# Side-chain swaps in a nanobody designed against a YlxP-like protein

Target, a YlxP-like protein from Deinococcus: MALGYVGTLTLRLEMPWVGSLKEKRALVRPIVERVKSRFPVSVARLDGLDAHDWEVVGVVTVSNDAAWVEETLRHVADFFAEQGEYRVTAEDTDVFPLGHDED

Starting nanobody, numbered sequentially along the chain: QVQLVESGGGSVQAGGSLRLSCAASGSISSVVLTGWYRQAPGKQRELVAAILSDGRTRYADFVKGRFTISRDNAKNTVYLQMNSLKPEDTAVYYCKAVGEDDDDPHDFGEYWGQGTQVTVSS

Here is the predicted structure of the unmutated complex.
Amino acid sequence: MALGYVGTLTLRLEMPWVGSLKEKRALVRPIVERVKSRFPVSVARLDGLDAHDWEVVGVVTVSNDAAWVEETLRHVADFFAEQGEYRVTAEDTDVFPLGHDED
Amino acid sequence: QVQLVESGGGSVQAGGSLRLSCAASGSISSVVLTGWYRQAPGKQRELVAAILSDGRTRYADFVKGRFTISRDNAKNTVYLQMNSLKPEDTAVYYCKAVGEDDDDPHDFGEYWGQGTQVTVSS
Repeated sequence: MALGYVGTLTLRLEMPWVGSLKEKRALVRPIVERVKSRFPVSVARLDGLDAHDWEVVGVVTVSNDAAWVEETLRHVADFFAEQGEYRVTAEDTDVFPLGHDED
Repeated sequence: QVQLVESGGGSVQAGGSLRLSCAASGSISSVVLTGWYRQAPGKQRELVAAILSDGRTRYADFVKGRFTISRDNAKNTVYLQMNSLKPEDTAVYYCKAVGEDDDDPHDFGEYWGQGTQVTVSS
């Protein structure tokens, strides 16, 4: 029996209308900061840092309630998908047991 | 710092047109993106259209060619020309600008106008 659960969410964002890294950062950073403010998660940029028209973002959270972890990440994914400045072209969610107990 | 003032909202019959304006002042050379968003009662705010400092644009799917975003650099004003309006377009329309923040060029600030009401009656 796990003590808790770690949830991860990976999202690929595509914004083909964007032509520079500065424009991409101006588009993405405020959205990421809003996610951090509204949801109990950590967010990081994972890939595409030097690309101007796409980026992969990672999100993580933890709880003793696996359903809560899944629901929280679903809400975060929905929030990202509702932003119109880009398209979400890939989404991957995983939940892993945390803690010692189960061999 | 960027200050935004919206104008041009109002009431119109379905099929009509309105032109919204968003006048910017302050540190306008640092603005990278300007956009129009709307929020109907009980709904989430959603993108309508956006324009980058280099003139590239993006429209939400529901626009379907009915609206046009444009910028007049001499007046520091971004416009949203709204044609063929439908009752579903009824909302408060907000202008947003994103630009480099304060003393830290690695951060970006979002600046919002107060909003202007658009009401489309059947």

All structures and binding changes described here are computed predictions, not experimental observations.

## Step 1

Ser53Glu and Arg58Asn in CDR2, with Val98Thr in CDR3, left predicted affinity about level, so the starting design remained the incumbent. Glu53 formed a salt bridge with target Lys22 but lay near the like-charged Glu23. Asn58 still packed on target Trp17 but lost the arginine's contacts with Gly84 and Glu85, while Thr98 kept the valine's contact with Ala26. Gains and losses may have cancelled.

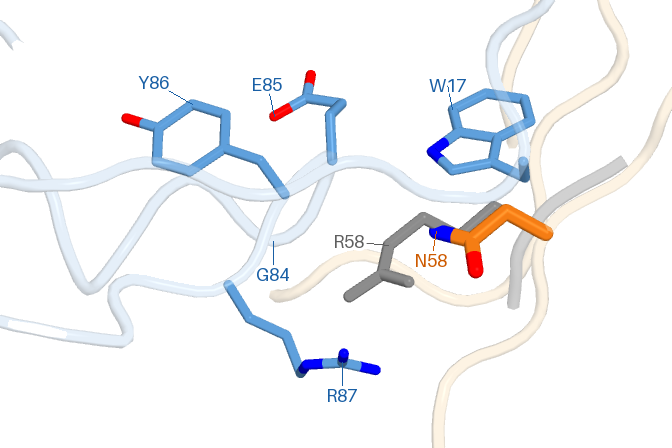
Arg58Asn near target Trp17, Gly84 and Glu85, with the old side chain gray, the new one orange and target residues blue. The close-ups each come from a single predicted structure, whose polar contacts are dashed; some don't hold up in repeat predictions, and the text doesn't count them.

## Step 2

Predicted affinity fell sharply with Leu52Tyr, Arg58Asn and Asp107Tyr. The variant could not be placed reliably on the target, leaving the cause uncertain. Leu52 had packed against target Trp17, Val18 and Glu23, where a ring may have been too bulky, and tyrosine could not replace Asp107's salt bridge to target Arg29.

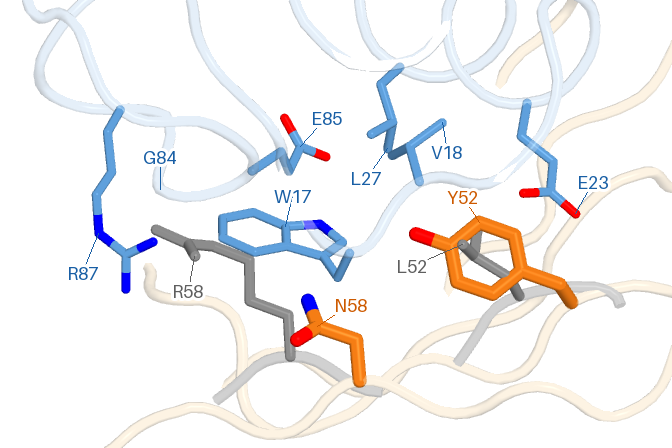
Leu52Tyr and Arg58Asn with target Trp17, Val18, Glu23 and Glu85.

## Step 3

Leu52Ile, Asp54Met and Phe108Met also produced a large fall in predicted affinity. The swaps removed a charge near target Glu23 but reshaped two packing residues, including Phe108, which had rested on the target helix at Arg25 and Ala26. No dependable binding geometry emerged to explain the loss.

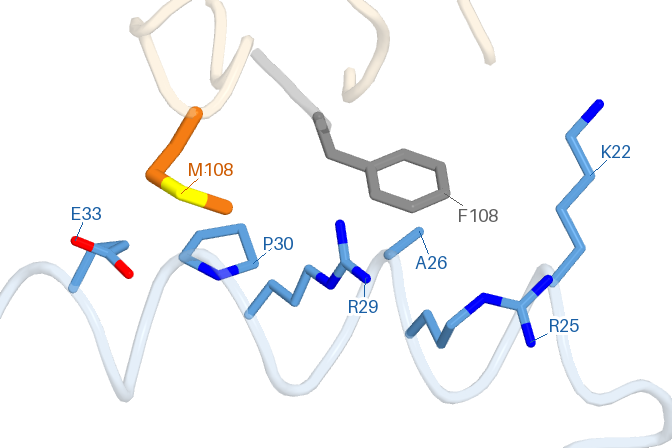
Phe108Met, laid onto the earlier design's pose, beside target Arg25, Ala26 and Arg29.

## Step 4

With Glu100Thr alone, predicted affinity fell. This CDR3 glutamate had packed against target Lys22 and formed a salt bridge with it, whereas the short, neutral threonine made no lasting contact. The position appeared to need both reach and negative charge.

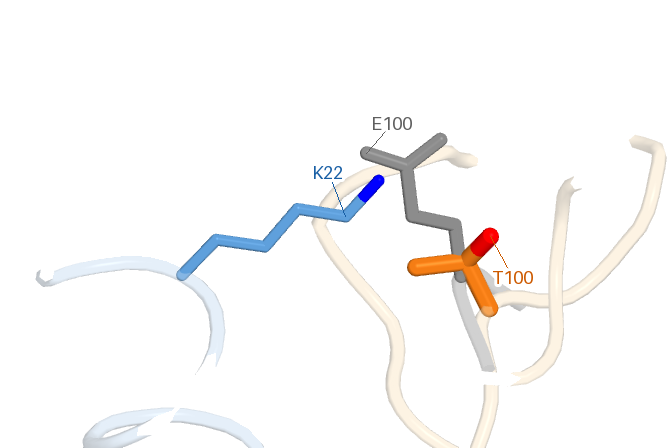
Glu100Thr beside target Lys22.

## Step 5

Ser53Glu, Arg58Asn and His106Glu raised predicted affinity, and this variant became the incumbent. Glu106 kept the histidine's backbone hydrogen bond to target Arg29 and added salt bridges to Arg25 and Arg29. Glu53 paired with target Lys22, and Asn58 retained Trp17 packing and the hydrogen bond to the Gly84 backbone. Comparison with step 1 suggested that an acid at 106 suited this basic helix face, although the two variants also differed at position 98.

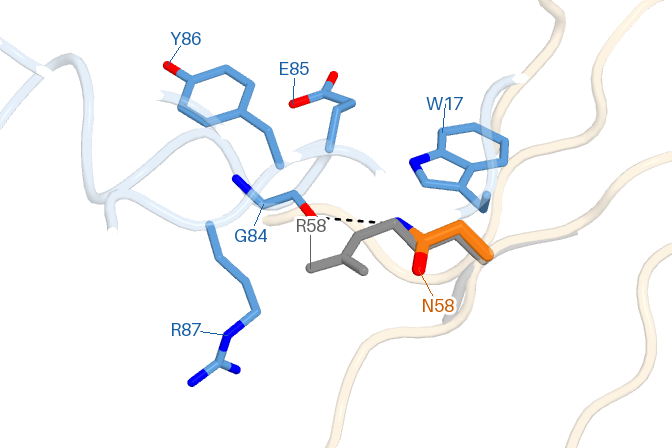
Arg58Asn near target Trp17, Gly84 and Glu85.

## Step 6

Val32Pro in CDR1, with Leu52Val and Arg56Tyr, lowered predicted affinity steeply. Pro32 touched the same target helix residues as the valine, but Val52 lost target Val18, and Tyr56 only grazed Trp17 where the arginine had packed on Val18 and Gly19. A poorer fit to this target loop, or strain from the proline, may have outweighed the new contacts of binder Leu33 with Trp17 and Ala26.

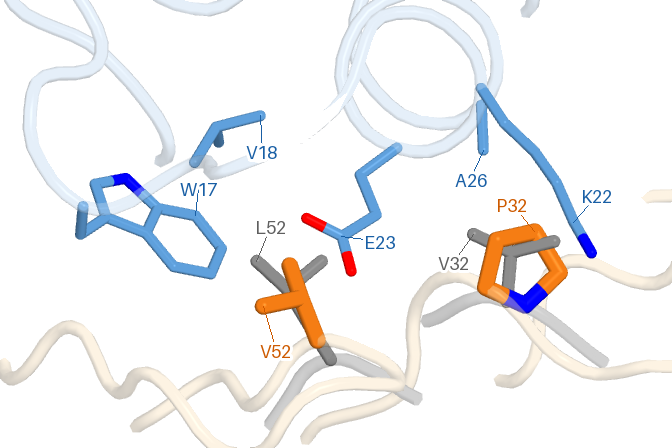
Val32Pro and Leu52Val with target Trp17, Val18, Lys22, Glu23 and Ala26.

## Step 7

A large fall in predicted affinity followed Glu100Leu and Phe108Arg. Leu100 packed on target Lys22, Arg25 and Ala26 but gave up the salt bridge. Arg108 lost the phenylalanine's packing and merely brushed target Arg29, to which binder Glu106 lost its backbone hydrogen bond. Both swaps made CDR3 less negative, probably a poor match for a basic surface.

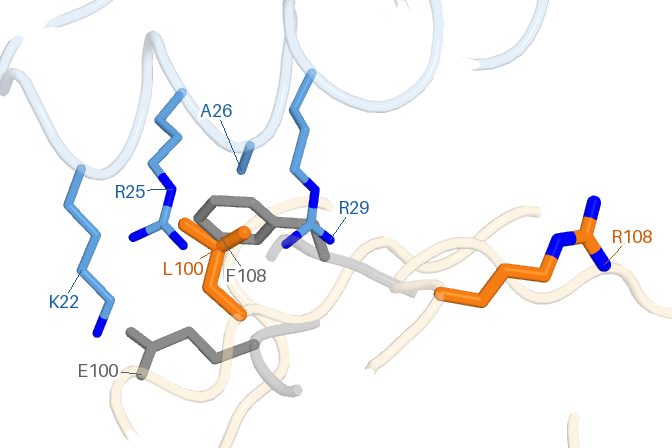
Phe108Arg and Glu100Leu near target Lys22, Arg25, Ala26 and Arg29, with the old binder laid onto the new pose.

## Step 8

Predicted affinity rose with Leu52Ala and Asp54Ser, and both were carried forward. Asp54 had sat close to target Glu23, acid beside acid, whereas Ser54 hydrogen-bonded to it through both side chain and backbone. Ala52 gave up target Val18 but kept Trp17 and Glu23, and binder Leu33 gained packing on Trp17 and Ala26. Relieved repulsion and a closer fit may both have helped, despite the loss of Asn58's hydrogen bond and Glu100's packing.

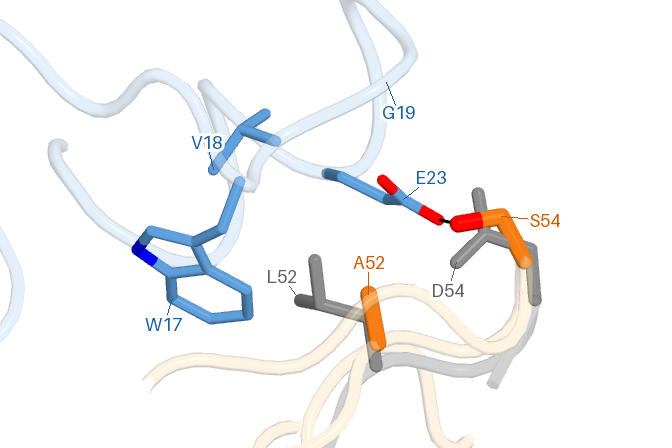
Leu52Ala and Asp54Ser with target Trp17, Val18, Gly19 and Glu23.

## Step 9

Thr57Ala made no appreciable difference to predicted affinity and was not kept. Both side chains at this CDR2 position lay at the fringe of target Trp17. Binder Asn58 regained its hydrogen bond to the target's Gly84 backbone, without evident benefit.

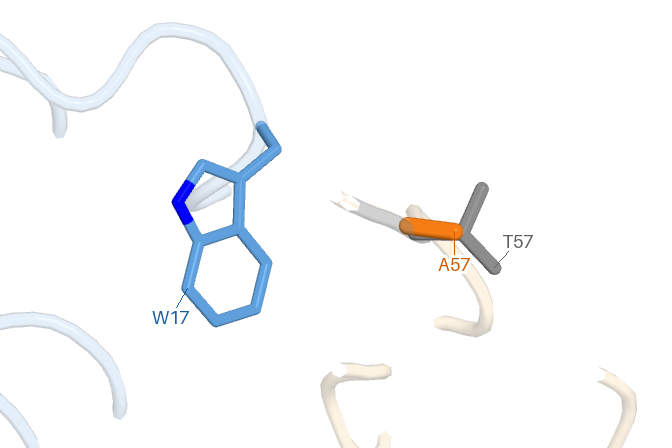
Thr57Ala beside target Trp17.

## Step 10

Arg56Gly raised predicted affinity and gave a new incumbent. The arginine had hydrogen-bonded to the target backbone at Pro16 and Trp17 and packed on Trp17 and Gly19, while glycine scarcely made contact. Elsewhere, Glu53 gained a backbone hydrogen bond to target Glu23, Asn58 bonded to Gly84 and Glu100 packed on Lys22 again, although Glu106 lost its bridge to Arg25. Removing the long side chain may have let CDR2 settle more favorably.

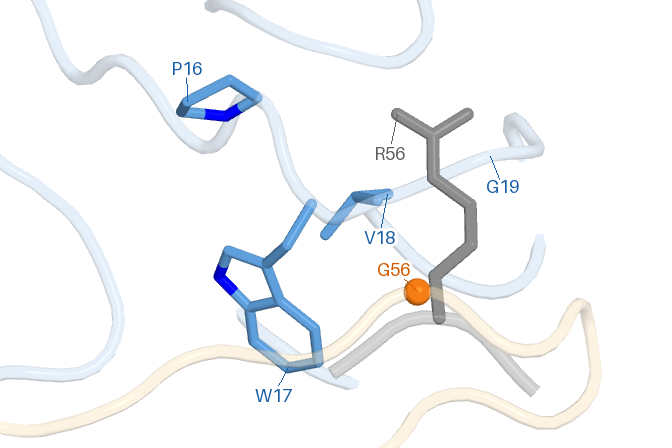
Arg56Gly next to target Pro16, Trp17, Val18 and Gly19.

## Step 11

Leu33Val, Ala52Pro and Glu106Tyr sent predicted affinity down sharply. The modelled complex was too uncertain for contacts to be read. The swaps shortened a leucine that had packed on target Trp17, Glu23, Ala26 and Leu27, constrained the CDR2 backbone and removed the acid paired with target Arg29. Any of these could have contributed.

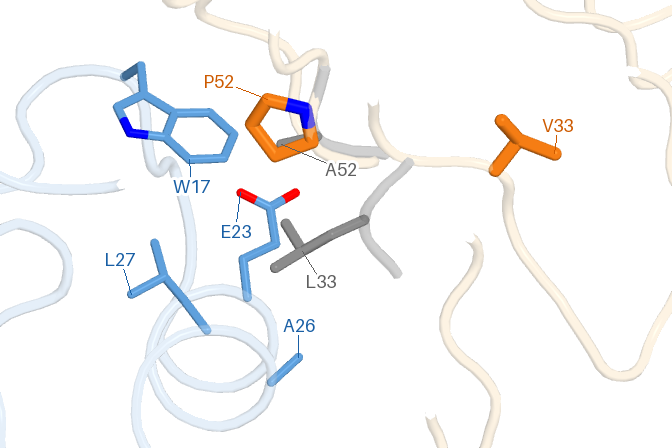
Leu33Val and Ala52Pro, laid onto the earlier design's pose, with target Trp17, Glu23, Ala26 and Leu27.

## Step 12

With Glu53Lys, Glu100Trp and Glu106Trp, predicted affinity fell a long way. All three glutamates' salt bridges, to target Lys22 and Arg29, disappeared. The tryptophans packed along the basic side chains and binder Asp102 picked up Lys22, but this apparently could not replace the original charge pairing.

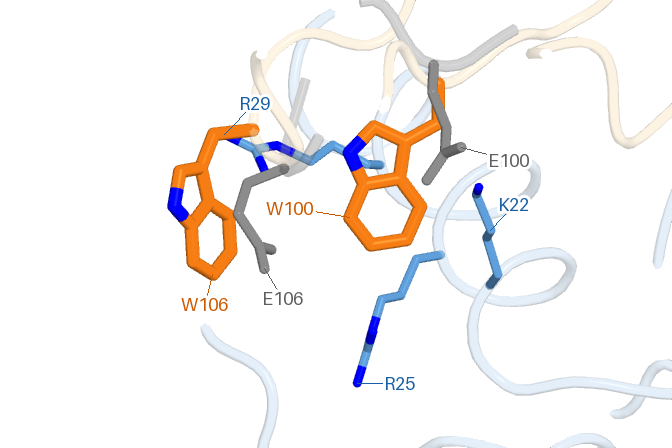
Glu100Trp and Glu106Trp against target Lys22, Arg25 and Arg29.

## Step 13

Glu110Asp, in CDR3, lowered predicted affinity. Aspartate preserved the salt bridge to target Arg34 but, one methylene shorter, no longer packed on Pro30. Charge alone therefore seemed insufficient here.

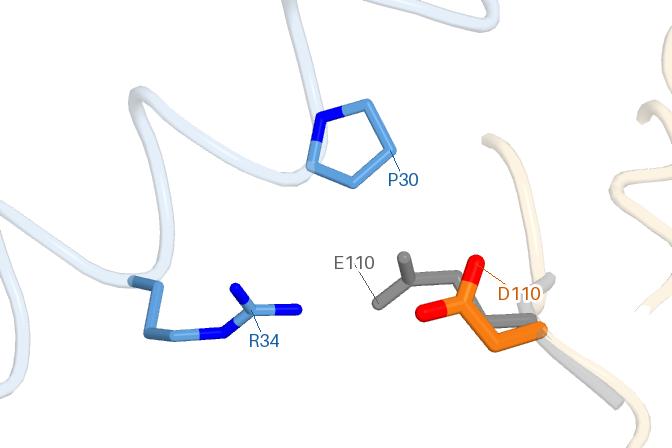
Glu110Asp with target Pro30 and Arg34.

## Step 14

The single swap Leu33Ser caused a steep fall in predicted affinity. The CDR1 leucine had linked target Trp17 with Glu23, Ala26 and Leu27 on the helix, and the small, polar serine held none of these contacts. Binder Glu53 also stopped packing on Glu23. This pointed to Leu33 as a hydrophobic anchor.

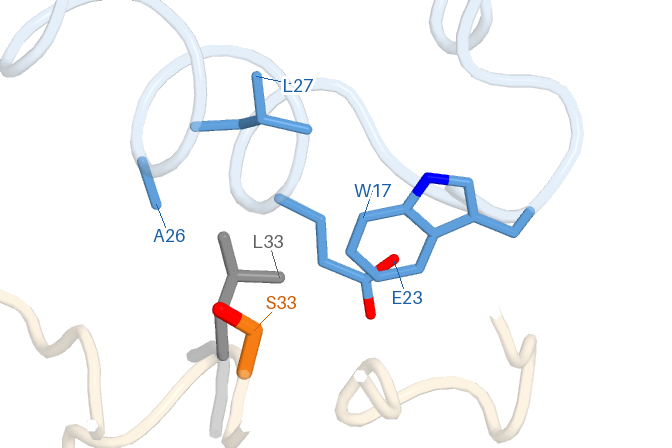
Leu33Ser facing target Trp17, Glu23, Ala26 and Leu27.

## Step 15

Predicted affinity dropped heavily with Val32Tyr, Ala52Tyr and Asn58Ile. Both tyrosines kept their predecessors' contacts, with Tyr52 adding target Val18, while Ile58 traded the Gly84 hydrogen bond for packing on Glu85. However, binder Leu33 and Ala50 both lost target Trp17, and Leu33 also lost Glu23. The added bulk may have pushed the anchor away.

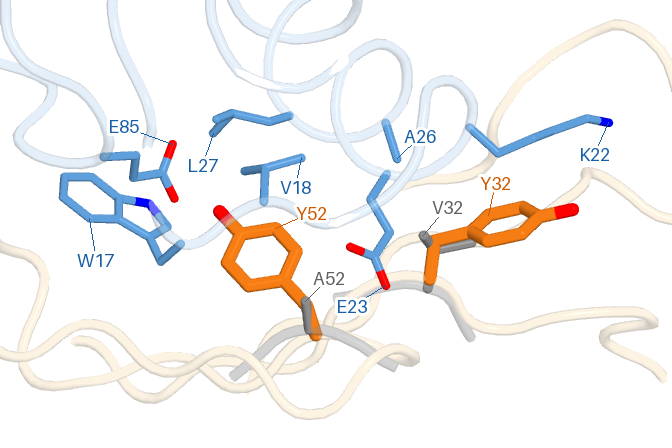
Ala52Tyr and Val32Tyr with target Trp17, Val18, Lys22, Glu23 and Ala26.

## Step 16

Ala50Leu, Ile51Leu and Glu110Asp led to a large fall in predicted affinity. Leu50 reached target Glu85 as well as Trp17, and position 51 stayed peripheral. Asp110 lost steady contact with the target, and the bridges from binder Glu53 to Lys22 and binder Lys96 to Glu85 broke. The fall exceeded that for Glu110Asp alone, suggesting that the CDR2 swaps added a cost, perhaps through crowding at 50.

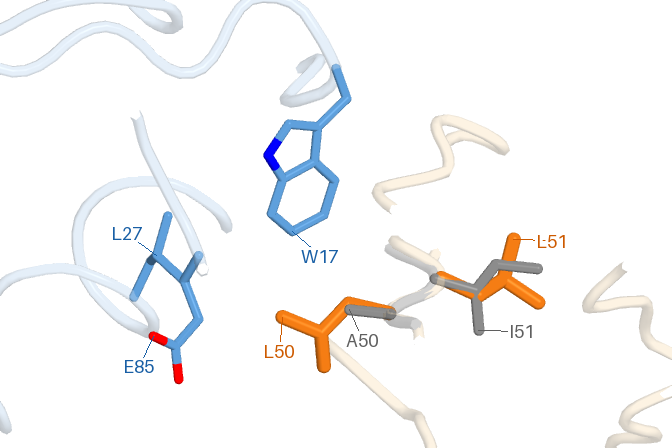
Ala50Leu and Ile51Leu near target Trp17, Leu27 and Glu85.

## Step 17

Predicted affinity fell with Glu110Arg. Arginine kept the packing on target Pro30, but the salt bridge to Arg34 gave way to two neighboring positive charges, and binder Phe108 lost target Arg29. Together with step 13, this implied that both length and negative charge mattered at 110.

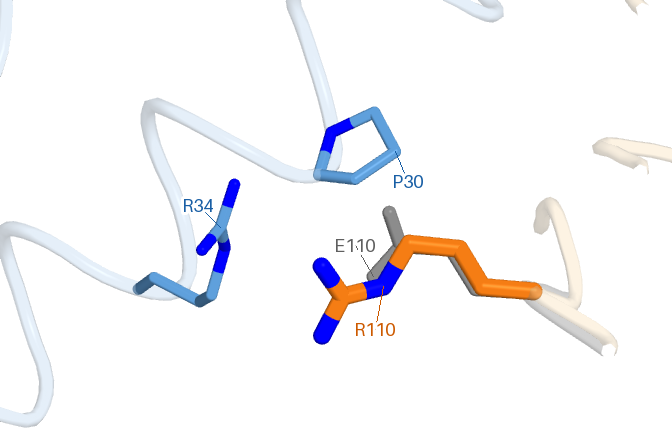
Glu110Arg with target Pro30 and Arg34.

## Step 18

Ser54Arg and Phe108Thr left predicted affinity essentially unchanged, and the incumbent stood. Arg54 exchanged the serine's side-chain hydrogen bond for packing on target Ser20 and Glu23, keeping the backbone bond. Thr108 contacted target Pro30 and Glu33 instead of Arg25, Ala26 and Arg29. Binder Asp101 took over the Arg29 salt bridge from Glu106, so CDR3 may have compensated by rearranging.

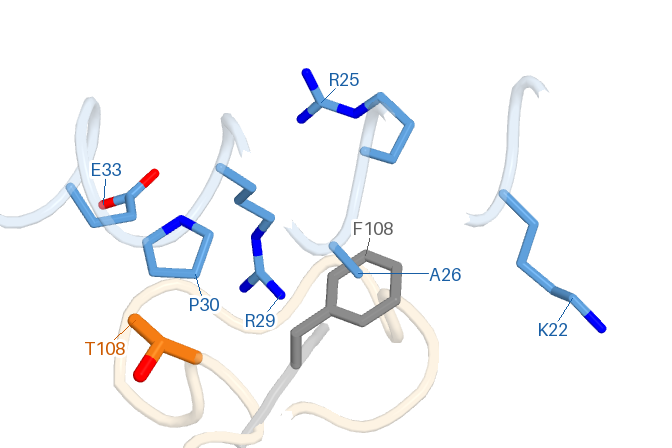
Phe108Thr near target Arg25, Ala26, Arg29, Pro30 and Glu33.

## Final design

The best design was the incumbent from step 10, carrying Leu52Ala, Ser53Glu, Asp54Ser, Arg56Gly, Arg58Asn and His106Glu. Its predicted affinity was far above that of the starting nanobody, and its interface was modelled with confidence.

Final sequence: QVQLVESGGGSVQAGGSLRLSCAASGSISSVVLTGWYRQAPGKQRELVAAIAESGGTNYADFVKGRFTISRDNAKNTVYLQMNSLKPEDTAVYYCKAVGEDDDDPEDFGEYWGQGTQVTVSS

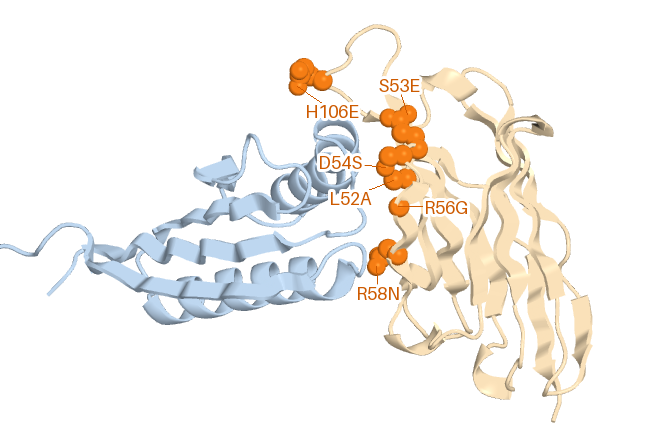
The final complex, with the target pale blue, the binder pale orange and side chains that differ from the start as orange spheres.

## What the target wants from a binder

The predictions favored a hydrophobic anchor, binder Leu33, against target Trp17, Ala26 and Leu27, with compact neighbors at 32, 50 and 52. Glycine was preferred to arginine at 56, and the best design had a hydrogen-bonding serine at 54, in place of an acid beside target Glu23.

Around this core, they favored acids facing the target's basic helix: Glu53 and Glu100 for Lys22, Glu106 for Arg29 and the full length of Glu110 for Pro30 and Arg34. Single swaps supported 100 and 110, while the case for 53 and 106 rested on combined swaps. Binder Tyr37, Leu47, Asn58 and Lys96 held the target's Gly84–Glu85 loop, and Phe108 packed on the helix but was replaceable in one combination.

The predictions argued against a small polar residue at 33 and against shortening, neutralizing or reversing the acids facing the helix. Less directly, they disfavored added bulk or proline around the Trp17 contact.